The target was a bacterial anti-sigma factor antagonist, and the binder was a nanobody directed at a patch of its helices and loops.

Target sequence: MNLTARSEGTIKVISVSGFLDAGEVVRFRDEFLVETADENVILLDCSKLEYLDSSGLAALVNIYKNLTARGGKLAICGFSESILRVLKFTKLDRVFTIAEDFEEAKAKLLS

Starting nanobody: DVQLVESGGGLVQPGGSLRLSCAASESILSRYGVAWYRQGPGEQRELVAVIWEDGGTEYADSVKGRFTISRDNAKNMVYLLMSNLRPEDTAVYYCNRLFFEPWGQGTQVTVSS

The two are predicted to dock like this:
Amino acid sequence: MNLTARSEGTIKVISVSGFLDAGEVVRFRDEFLVETADENVILLDCSKLEYLDSSGLAALVNIYKNLTARGGKLAICGFSESILRVLKFTKLDRVFTIAEDFEEAKAKLLS
Amino acid sequence: DVQLVESGGGLVQPGGSLRLSCAASESILSRYGVAWYRQGPGEQRELVAVIWEDGGTEYADSVKGRFTISRDNAKNMVYLLMSNLRPEDTAVYYCNRLFFEPWGQGTQVTVSS
């Protein structure tokens, strides 16, 4: 799992790649927290995310809850069709602000 | 790459039952969730049931109360017990690890009198 960060205007963009599973979730949460500590408008780009398990999903819920609790916004984009199908099936897609692509995610965050 | 193989399909009368099996080639099912999919004639492939690596389950509304997904880690097996089958359950059934597209041959279930 790799996590990279950049700024795009007022939006902090976090890109995640590889596998987000039980072995990676602690590192993911720690790196996400470091990169977003002083940011309130976050775009999580999952276009290179290959896999996640139930621990990975729990980590995504955790970061969403923590950010929302401090008044922040999060939008997620780039999930594969396989991941989106499972999220909709389990109704976890209702937890997050999900966009098809980067530009839609930006639009949702700025609206 | 982990291979999962479907079996247990067949011809059954409406109201009948079948148990489908999803066999893994190695002892990895405790680390992965598994999904069952089906594709009926002229239809798109749809998710039917999910079992998470921690044992949690979810079902499509069309099969809730009739289908049960379960796992046997000692045998490297996941099962789909289908009860009270209806003609609309006729499909090829596929399994794979959660978040992976199914790519096996599947197992045919036909519900007809």

On the target, the site ran from a loop carrying Tyr51, Leu52 and Asp53 into a helix bearing Ser54 and Leu57. Another helix contributed Ser82, Ile83, Arg85, Val86, Phe89 and Thr90. Residues were numbered sequentially along each chain, without an antibody scheme, and every mutation was in the nanobody. All structures and binding outcomes were computational estimates, and none was measured.

The first candidate combined Val50 to Lys in CDR2 with Phe100 to Ser in CDR3. The valine had rested against target Phe89, and the phenylalanine against target Tyr51. Computed binding fell sharply from the starting design, and no reliable pose emerged. Placing a charge beside one aromatic ring and withdrawing a partner from another could both have been costly.

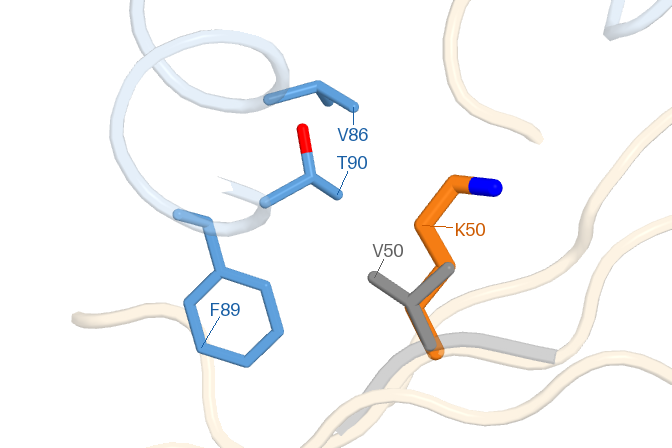
Val50 to Lys, overlaid on the earlier pose near target Val86, Phe89 and Thr90, with the old side chain gray, the new one orange and target residues blue. The close-ups each come from a single predicted structure, whose polar contacts are dashed; some don't hold up in repeat predictions, and the text doesn't count them.

Glu58 to Ile in CDR2 came with Leu98 to Trp in CDR3. Glu58 had lain against target Phe89 and Thr90, and Leu98 against target Val86. The pair was predicted to destabilize the complex severely. The nanobody could not be placed with confidence, perhaps because tryptophan needed more room than the leucine site offered.

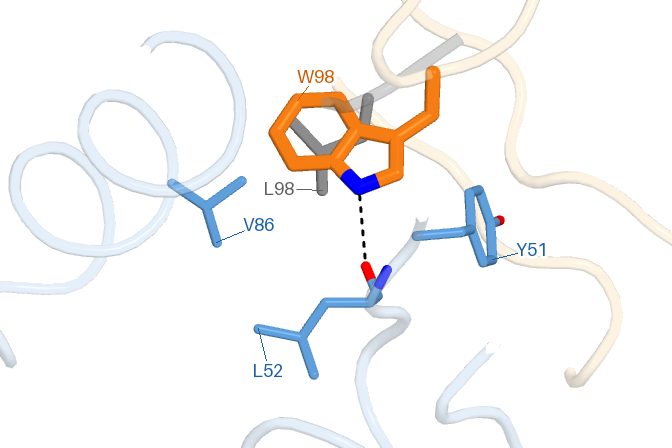
Leu98 to Trp, with target Tyr51, Leu52 and Val86.

Val50 to Met was paired with Asp54 to Asn, both in CDR2. Val50 had contacted target Phe89, while Asp54 only grazed target Ser54. Computed binding went up, and this candidate became the current lead. Met50 reached target Val86, Phe89 and Thr90, and Asn54 formed a hydrogen bond with target Ser54. In CDR3, Phe99 gained target Ser82, while Leu98 lost target Val86. The longer, flexible methionine probably covered the hydrophobic helix better, and the neutral amide removed a negative charge near target Asp53. Either could have driven the gain.

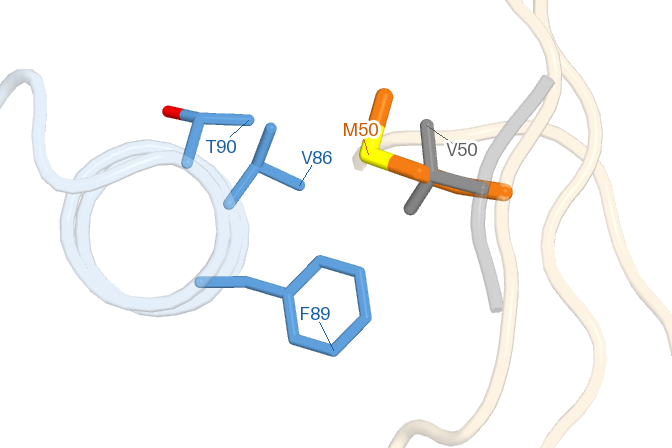
Val50 to Met, with target Val86, Phe89 and Thr90.

Next came Gly33 to Pro in CDR1 and Glu58 to Gln. The glycine had hardly met target Tyr51, and the glutamate lay against target Phe89 and Thr90. The modelled interaction got stronger, so both mutations joined the current lead. Pro33 settled against target Asp53, and Gln58 kept the glutamate's partners. The nanobody's Leu98 regained target Val86, although Phe99 left target Leu52 and Glu101 lost its salt bridge to target Arg85. Proline may have stiffened the loop, and an uncharged side chain may have sat more easily beside target Phe89.

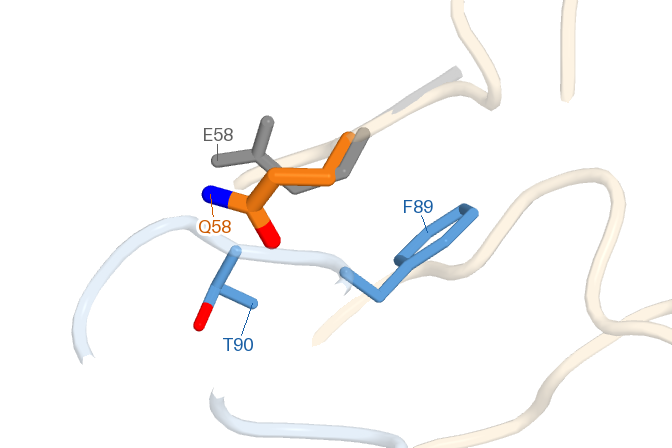
Glu58 to Gln, with target Phe89 and Thr90.

Tyr32 to Trp in CDR1 was tried with Tyr59 to Pro in CDR2. Tyr32 had leaned on target Tyr51, and Tyr59 merely brushed target Phe89. The result was a predicted loss against the current lead. Both replacements kept those contacts, and Gln58 gained a hydrogen bond to the backbone of target Phe89. However, the nanobody's Glu53 no longer nestled against target Ser54, and Phe100 lost target Tyr51. The larger ring may have displaced Phe100 from their shared partner.

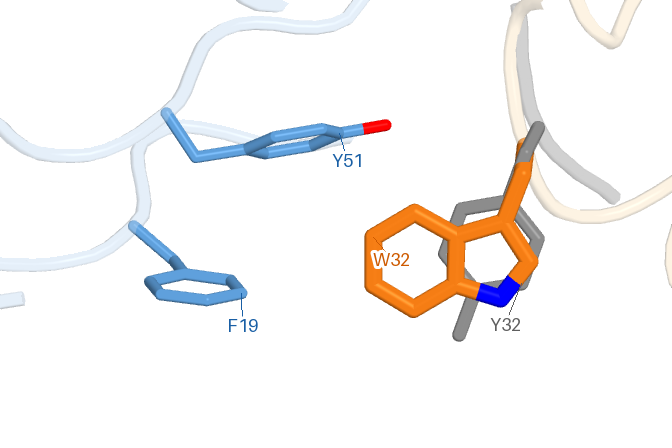
Tyr32 to Trp, with target Phe19 and Tyr51.

Another candidate carried Tyr32 to Glu and Phe99 to His. Both original rings had met target Tyr51, with Phe99 also touching target Ser82, Ile83 and Val86. These mutations were expected to reduce affinity. Glu32 scarcely reached target Tyr51, and framework Ala60 lost target Phe89. His99 kept the phenylalanine's partners and added hydrogen bonds to target Ser82 and the backbone of target Leu52. Those bonds apparently did not make up for weaker aromatic packing or the cost of burying a polar ring.

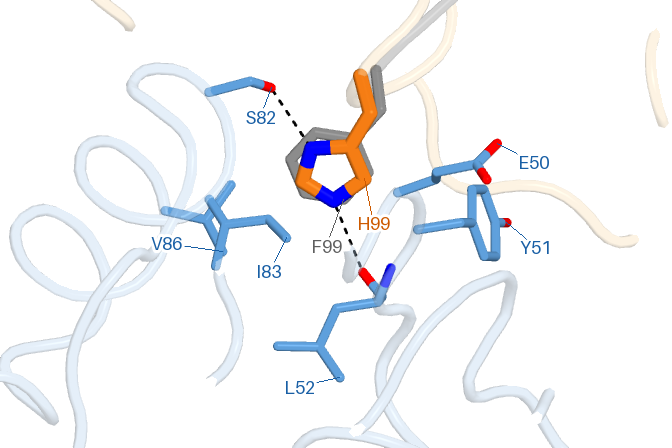
Phe99 to His, with target Glu50, Tyr51, Leu52, Ser82, Ile83 and Val86.

Glu53 to Gln and Asn54 to Gly changed adjacent CDR2 positions. Glu53 had sat against target Asp53 and Ser54, hydrogen bonding to the serine's side chain and backbone, and Asn54 had bonded to the same serine. The modelled interaction became far weaker, with no dependable pose. Removing the like charge beside target Asp53 might have seemed helpful, but the pair probably disrupted the bonding around the serine.

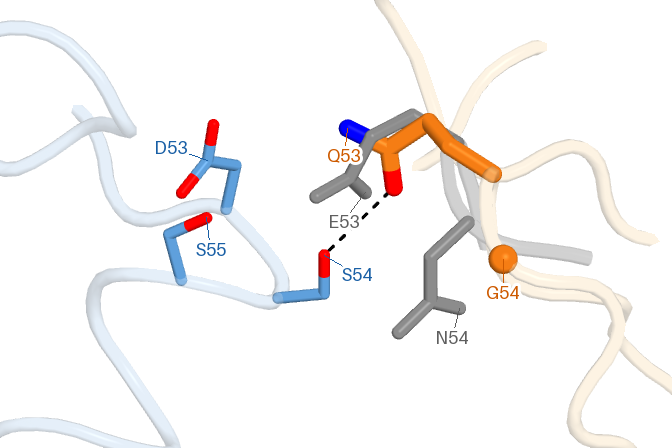
Glu53 to Gln and Asn54 to Gly, with target Asp53, Ser54 and Ser55.

Gln58 to Pro was combined with Leu98 to Gly. The glutamine had covered target Phe89 and Thr90, and the leucine target Val86. Computed binding dropped steeply. Pro58 retained only target Phe89, and Gly98 just skimmed target Tyr51. The nanobody's Pro33, Asn54 and Ala60 also lost their contacts. Deleting the leucine side chain likely left a gap, while proline may have distorted its strand.

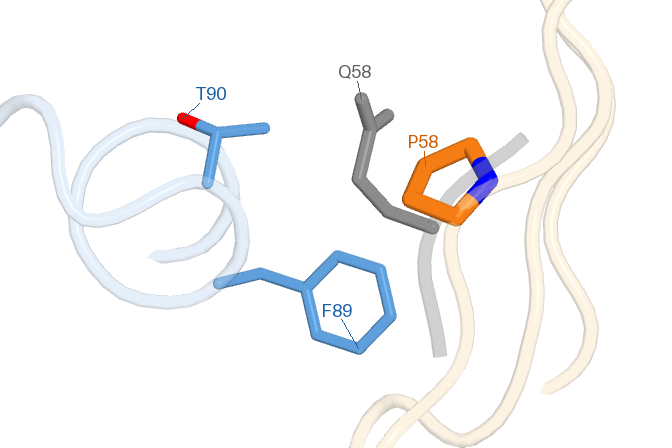
Gln58 to Pro, with target Phe89 and Thr90.

Glu53 to Thr accompanied Phe99 to Trp. Glu53 had bonded to target Ser54, and Phe99 had lodged among target Tyr51, Ser82, Ile83 and Val86. A large predicted loss followed, and the pose was unresolved. Threonine may have been too short to reproduce the glutamate's bonds, or tryptophan too broad for the phenylalanine's niche.

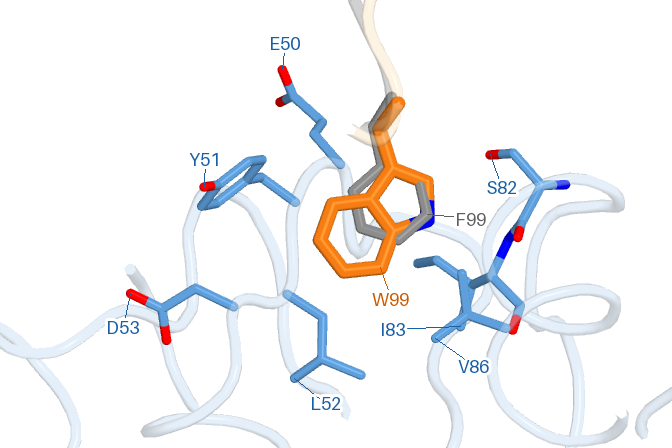
Phe99 to Trp, with target Glu50, Tyr51, Leu52, Asp53, Ser82, Ile83 and Val86.

The reversion Met50 to Val was joined by Asn54 to Ser. Met50 had spanned target Val86 and Phe89, and Asn54 had bonded to target Ser54. Computed binding went down. Val50 reached only target Phe89, and the new serine made no hydrogen bond to the target. The nanobody's Phe99 picked up target Leu52, but Ala60 lost target Phe89. Both shorter side chains seemed to lack the necessary reach.

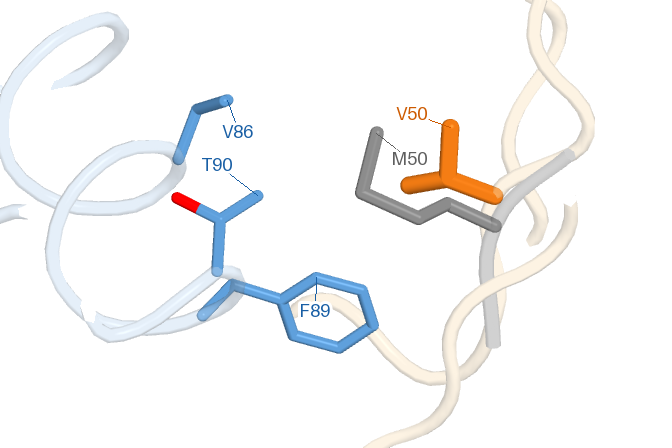
Met50 to Val, with target Val86, Phe89 and Thr90.

Glu53 to Leu went in with Tyr59 to Phe. The glutamate had gripped target Ser54, whereas the tyrosine had only a glancing contact with target Phe89. Affinity was expected to fall greatly, and no credible pose was found. Leucine's side chain cannot hydrogen bond, making it a likelier cause than the loss of a peripheral hydroxyl.

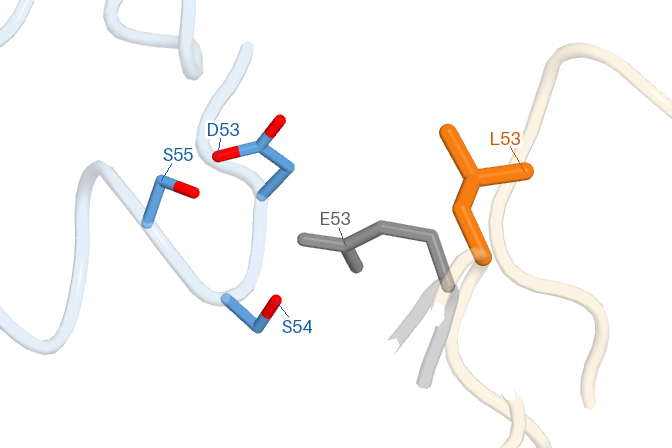
Glu53 to Leu, with target Asp53, Ser54 and Ser55.

Tyr32 to Ile and Phe99 to Leu replaced two rings that had flanked target Tyr51, the second also meeting target Ser82, Ile83 and Val86. They were predicted to destabilize the complex markedly. Ile32 made no lasting contact, and Leu99 exchanged target Tyr51 for Leu52. In CDR2, Glu53 loosened against target Ser54 and Asn54 lost its bond. Hydrophobicity alone seemed a poor substitute for flat rings around the target tyrosine.

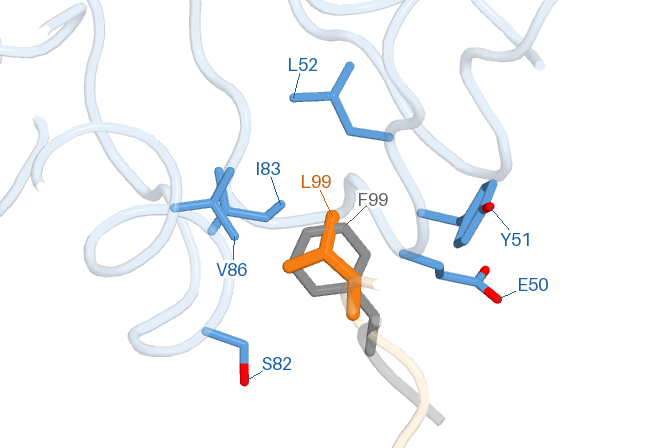
Phe99 to Leu, with target Glu50, Tyr51, Leu52, Ser82, Ile83 and Val86.

Pro33 to Met was tested alongside Phe100 to Leu. The proline had touched target Asp53, and the phenylalanine target Tyr51. The modelled interaction weakened greatly. Each replacement kept its partner, but the nanobody's Trp52 traded target Asp53 and Val86 for Thr90, and Asn54 lost its hydrogen bond. The mutated residues' own contacts did not explain the loss, though a shift in CDR2 may have contributed.

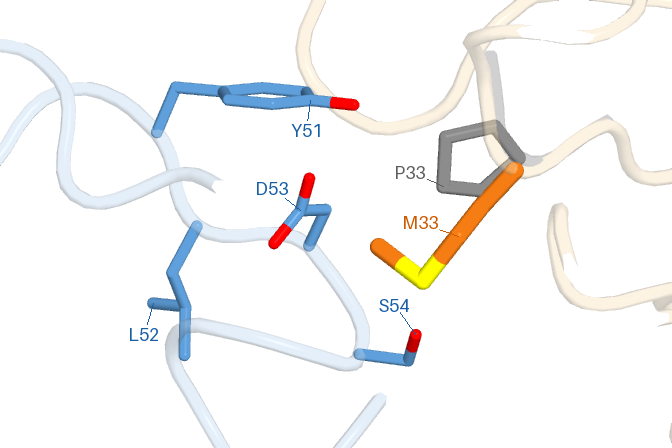
Pro33 to Met, with target Tyr51, Leu52, Asp53 and Ser54.

Asn54 to Leu came with Tyr59 to Ser. The asparagine had bonded to target Ser54, and the tyrosine had sat at the fringe of target Phe89. This gave a predicted loss. Leu54 only brushed target Ser54 and Ser55, while Ser59 stayed as marginal as the tyrosine. The missing hydrogen bond was the most plausible reason.

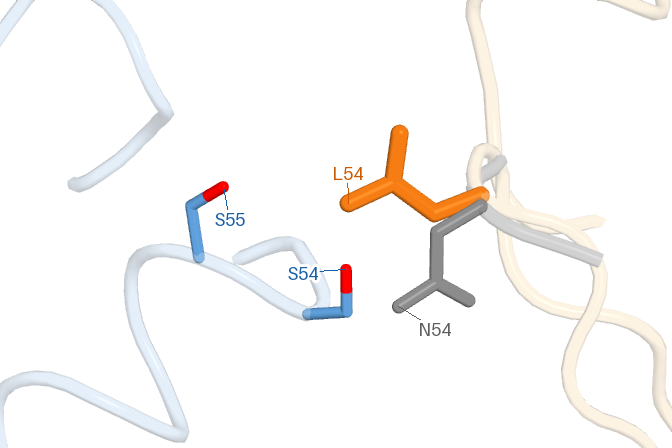
Asn54 to Leu, with target Ser54 and Ser55.

Leu98 to Gly and Phe99 to Leu shrank neighboring CDR3 residues. Both had contacted target Val86, and Phe99 had also met target Tyr51, Ser82 and Ile83. Computed binding went far down. Gly98 hardly reached the valine, and Leu99 swapped target Ser82 for Leu52. The nanobody's Glu101 gained a hydrogen bond to target Ser82, but Glu53 and Ala60 lost packing contacts. The slimmer loop probably filled the hydrophobic surface less well.

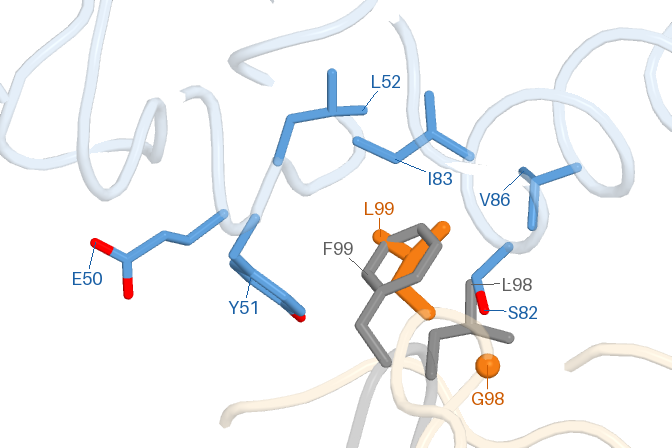
Phe99 to Leu and Leu98 to Gly, with target Glu50, Tyr51, Leu52, Ser82, Ile83 and Val86.

Glu53 to Gln was then paired with Asn54 to Val, altering both residues that had bonded to target Ser54. A severe reduction in affinity was expected, and the pose was uncertain. Valine offered no polar side chain, and glutamine may have been a weaker hydrogen bond acceptor than glutamate.

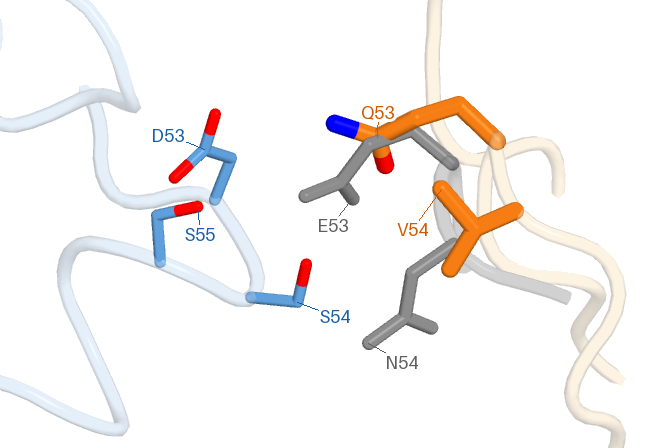
Glu53 to Gln and Asn54 to Val, with target Asp53, Ser54 and Ser55.

Met50 to Tyr and Trp52 to Tyr were made together in CDR2. Met50 had lain over target Val86 and Phe89, while Trp52 bridged target Asp53, Ser54, Leu57 and Val86. The predicted loss was large, and the complex had no trustworthy arrangement. A rigid ring may have crowded the methionine's space, and tyrosine may have been too small to span both helices as tryptophan did.

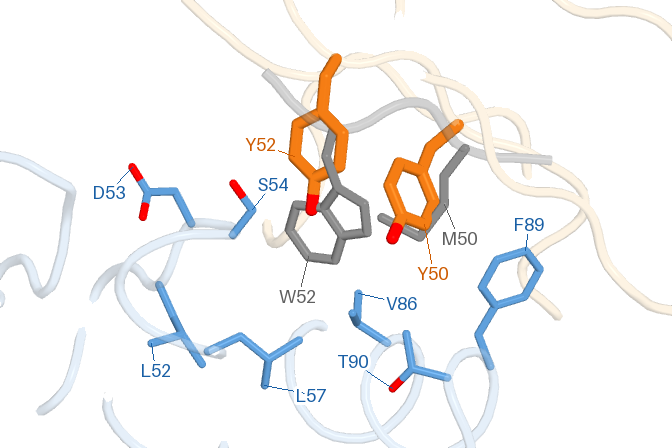
Trp52 to Tyr and Met50 to Tyr, with target Leu52, Asp53, Ser54, Leu57, Val86, Phe89 and Thr90.

Glu53 to Gln was also combined with Asn54 to His, again replacing the hydrogen bond partners of target Ser54. The modelled interaction got much weaker, leaving no convincing pose. Both replacements could still hydrogen bond, so polarity alone seemed insufficient. The shared result of every Glu53 replacement pointed to its carboxylate, although none had been tested alone.

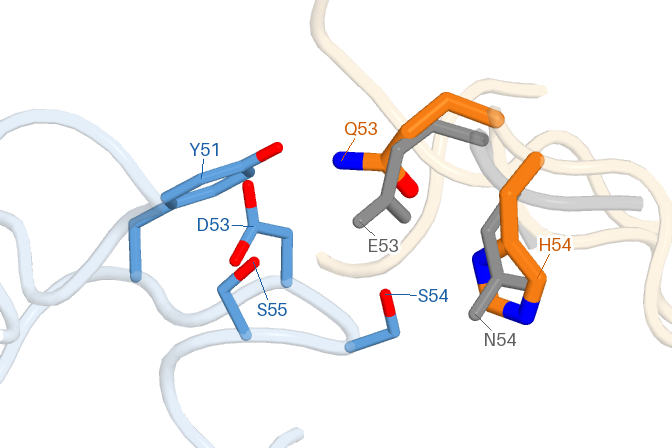
Glu53 to Gln and Asn54 to His, overlaid on the earlier pose with target Tyr51, Asp53, Ser54 and Ser55.

Leu98 to Phe was coupled with Phe100 to Lys. Leu98 had rested on target Val86, and Phe100 on target Tyr51. The pair was predicted to destabilize the complex strongly. Phe98 kept the valine, but Lys100 left the tyrosine and only grazed target Phe19. The nanobody's Pro33 gained target Tyr51 and Phe99 gained target Leu52, while Glu53 loosened against target Ser54. Losing a ring beside the tyrosine, or crowding at position 98, could have been responsible.

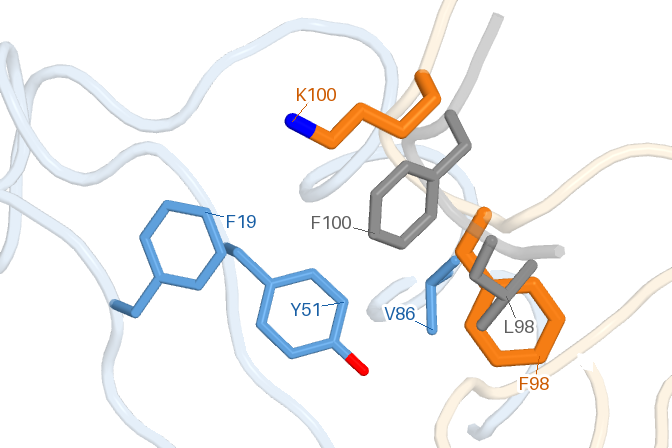
Leu98 to Phe and Phe100 to Lys, with target Phe19, Tyr51 and Val86.

The best design overall was therefore the fourth candidate, carrying Gly33 to Pro, Val50 to Met, Asp54 to Asn and Glu58 to Gln. Its computed binding was far above that of the start, and its interface was predicted with moderate confidence.

Final nanobody: DVQLVESGGGLVQPGGSLRLSCAASESILSRYPVAWYRQGPGEQRELVAMIWENGGTQYADSVKGRFTISRDNAKNMVYLLMSNLRPEDTAVYYCNRLFFEPWGQGTQVTVSS

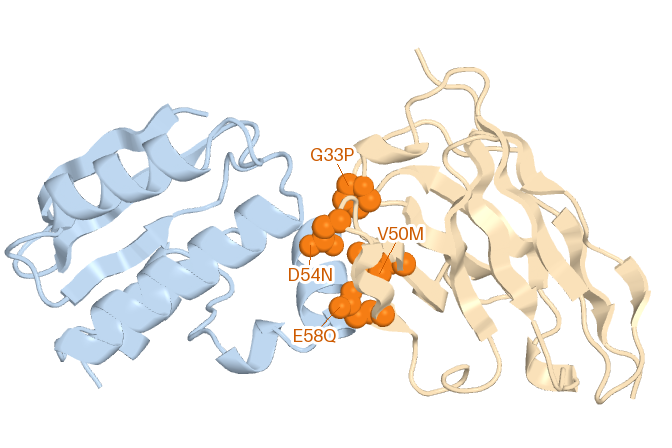
The final complex, with the target pale blue, the nanobody pale orange and side chains that differ from the start as orange spheres.

Because mutations came in pairs, the preference at any single position remained an inference. Around target Tyr51, the predictions favored the aromatic side chains Tyr32, Phe99 and Phe100, with Phe99 also reaching target Ile83. Over target Val86 and Phe89, they favored moderately sized hydrophobic residues, namely Met50, Leu98 and the untested framework Leu47, plus neutral Gln58 at the edge. Framework Ala60 against target Phe89 and a salt bridge from Asp61 to target Lys91 completed that side. Near target Asp53 and Ser54, the favored arrangement had compact Pro33, broad Trp52 between the helices, and Glu53 and Asn54 hydrogen bonding to the serine.

The predictions argued against replacing the nanobody's Glu53, despite the like charge nearby, and against stripping rings from around target Tyr51. They also disfavored a charge or rigid ring at nanobody position 50, glycine or an aromatic at 98, and any tested substitute for Phe99 or Asn54.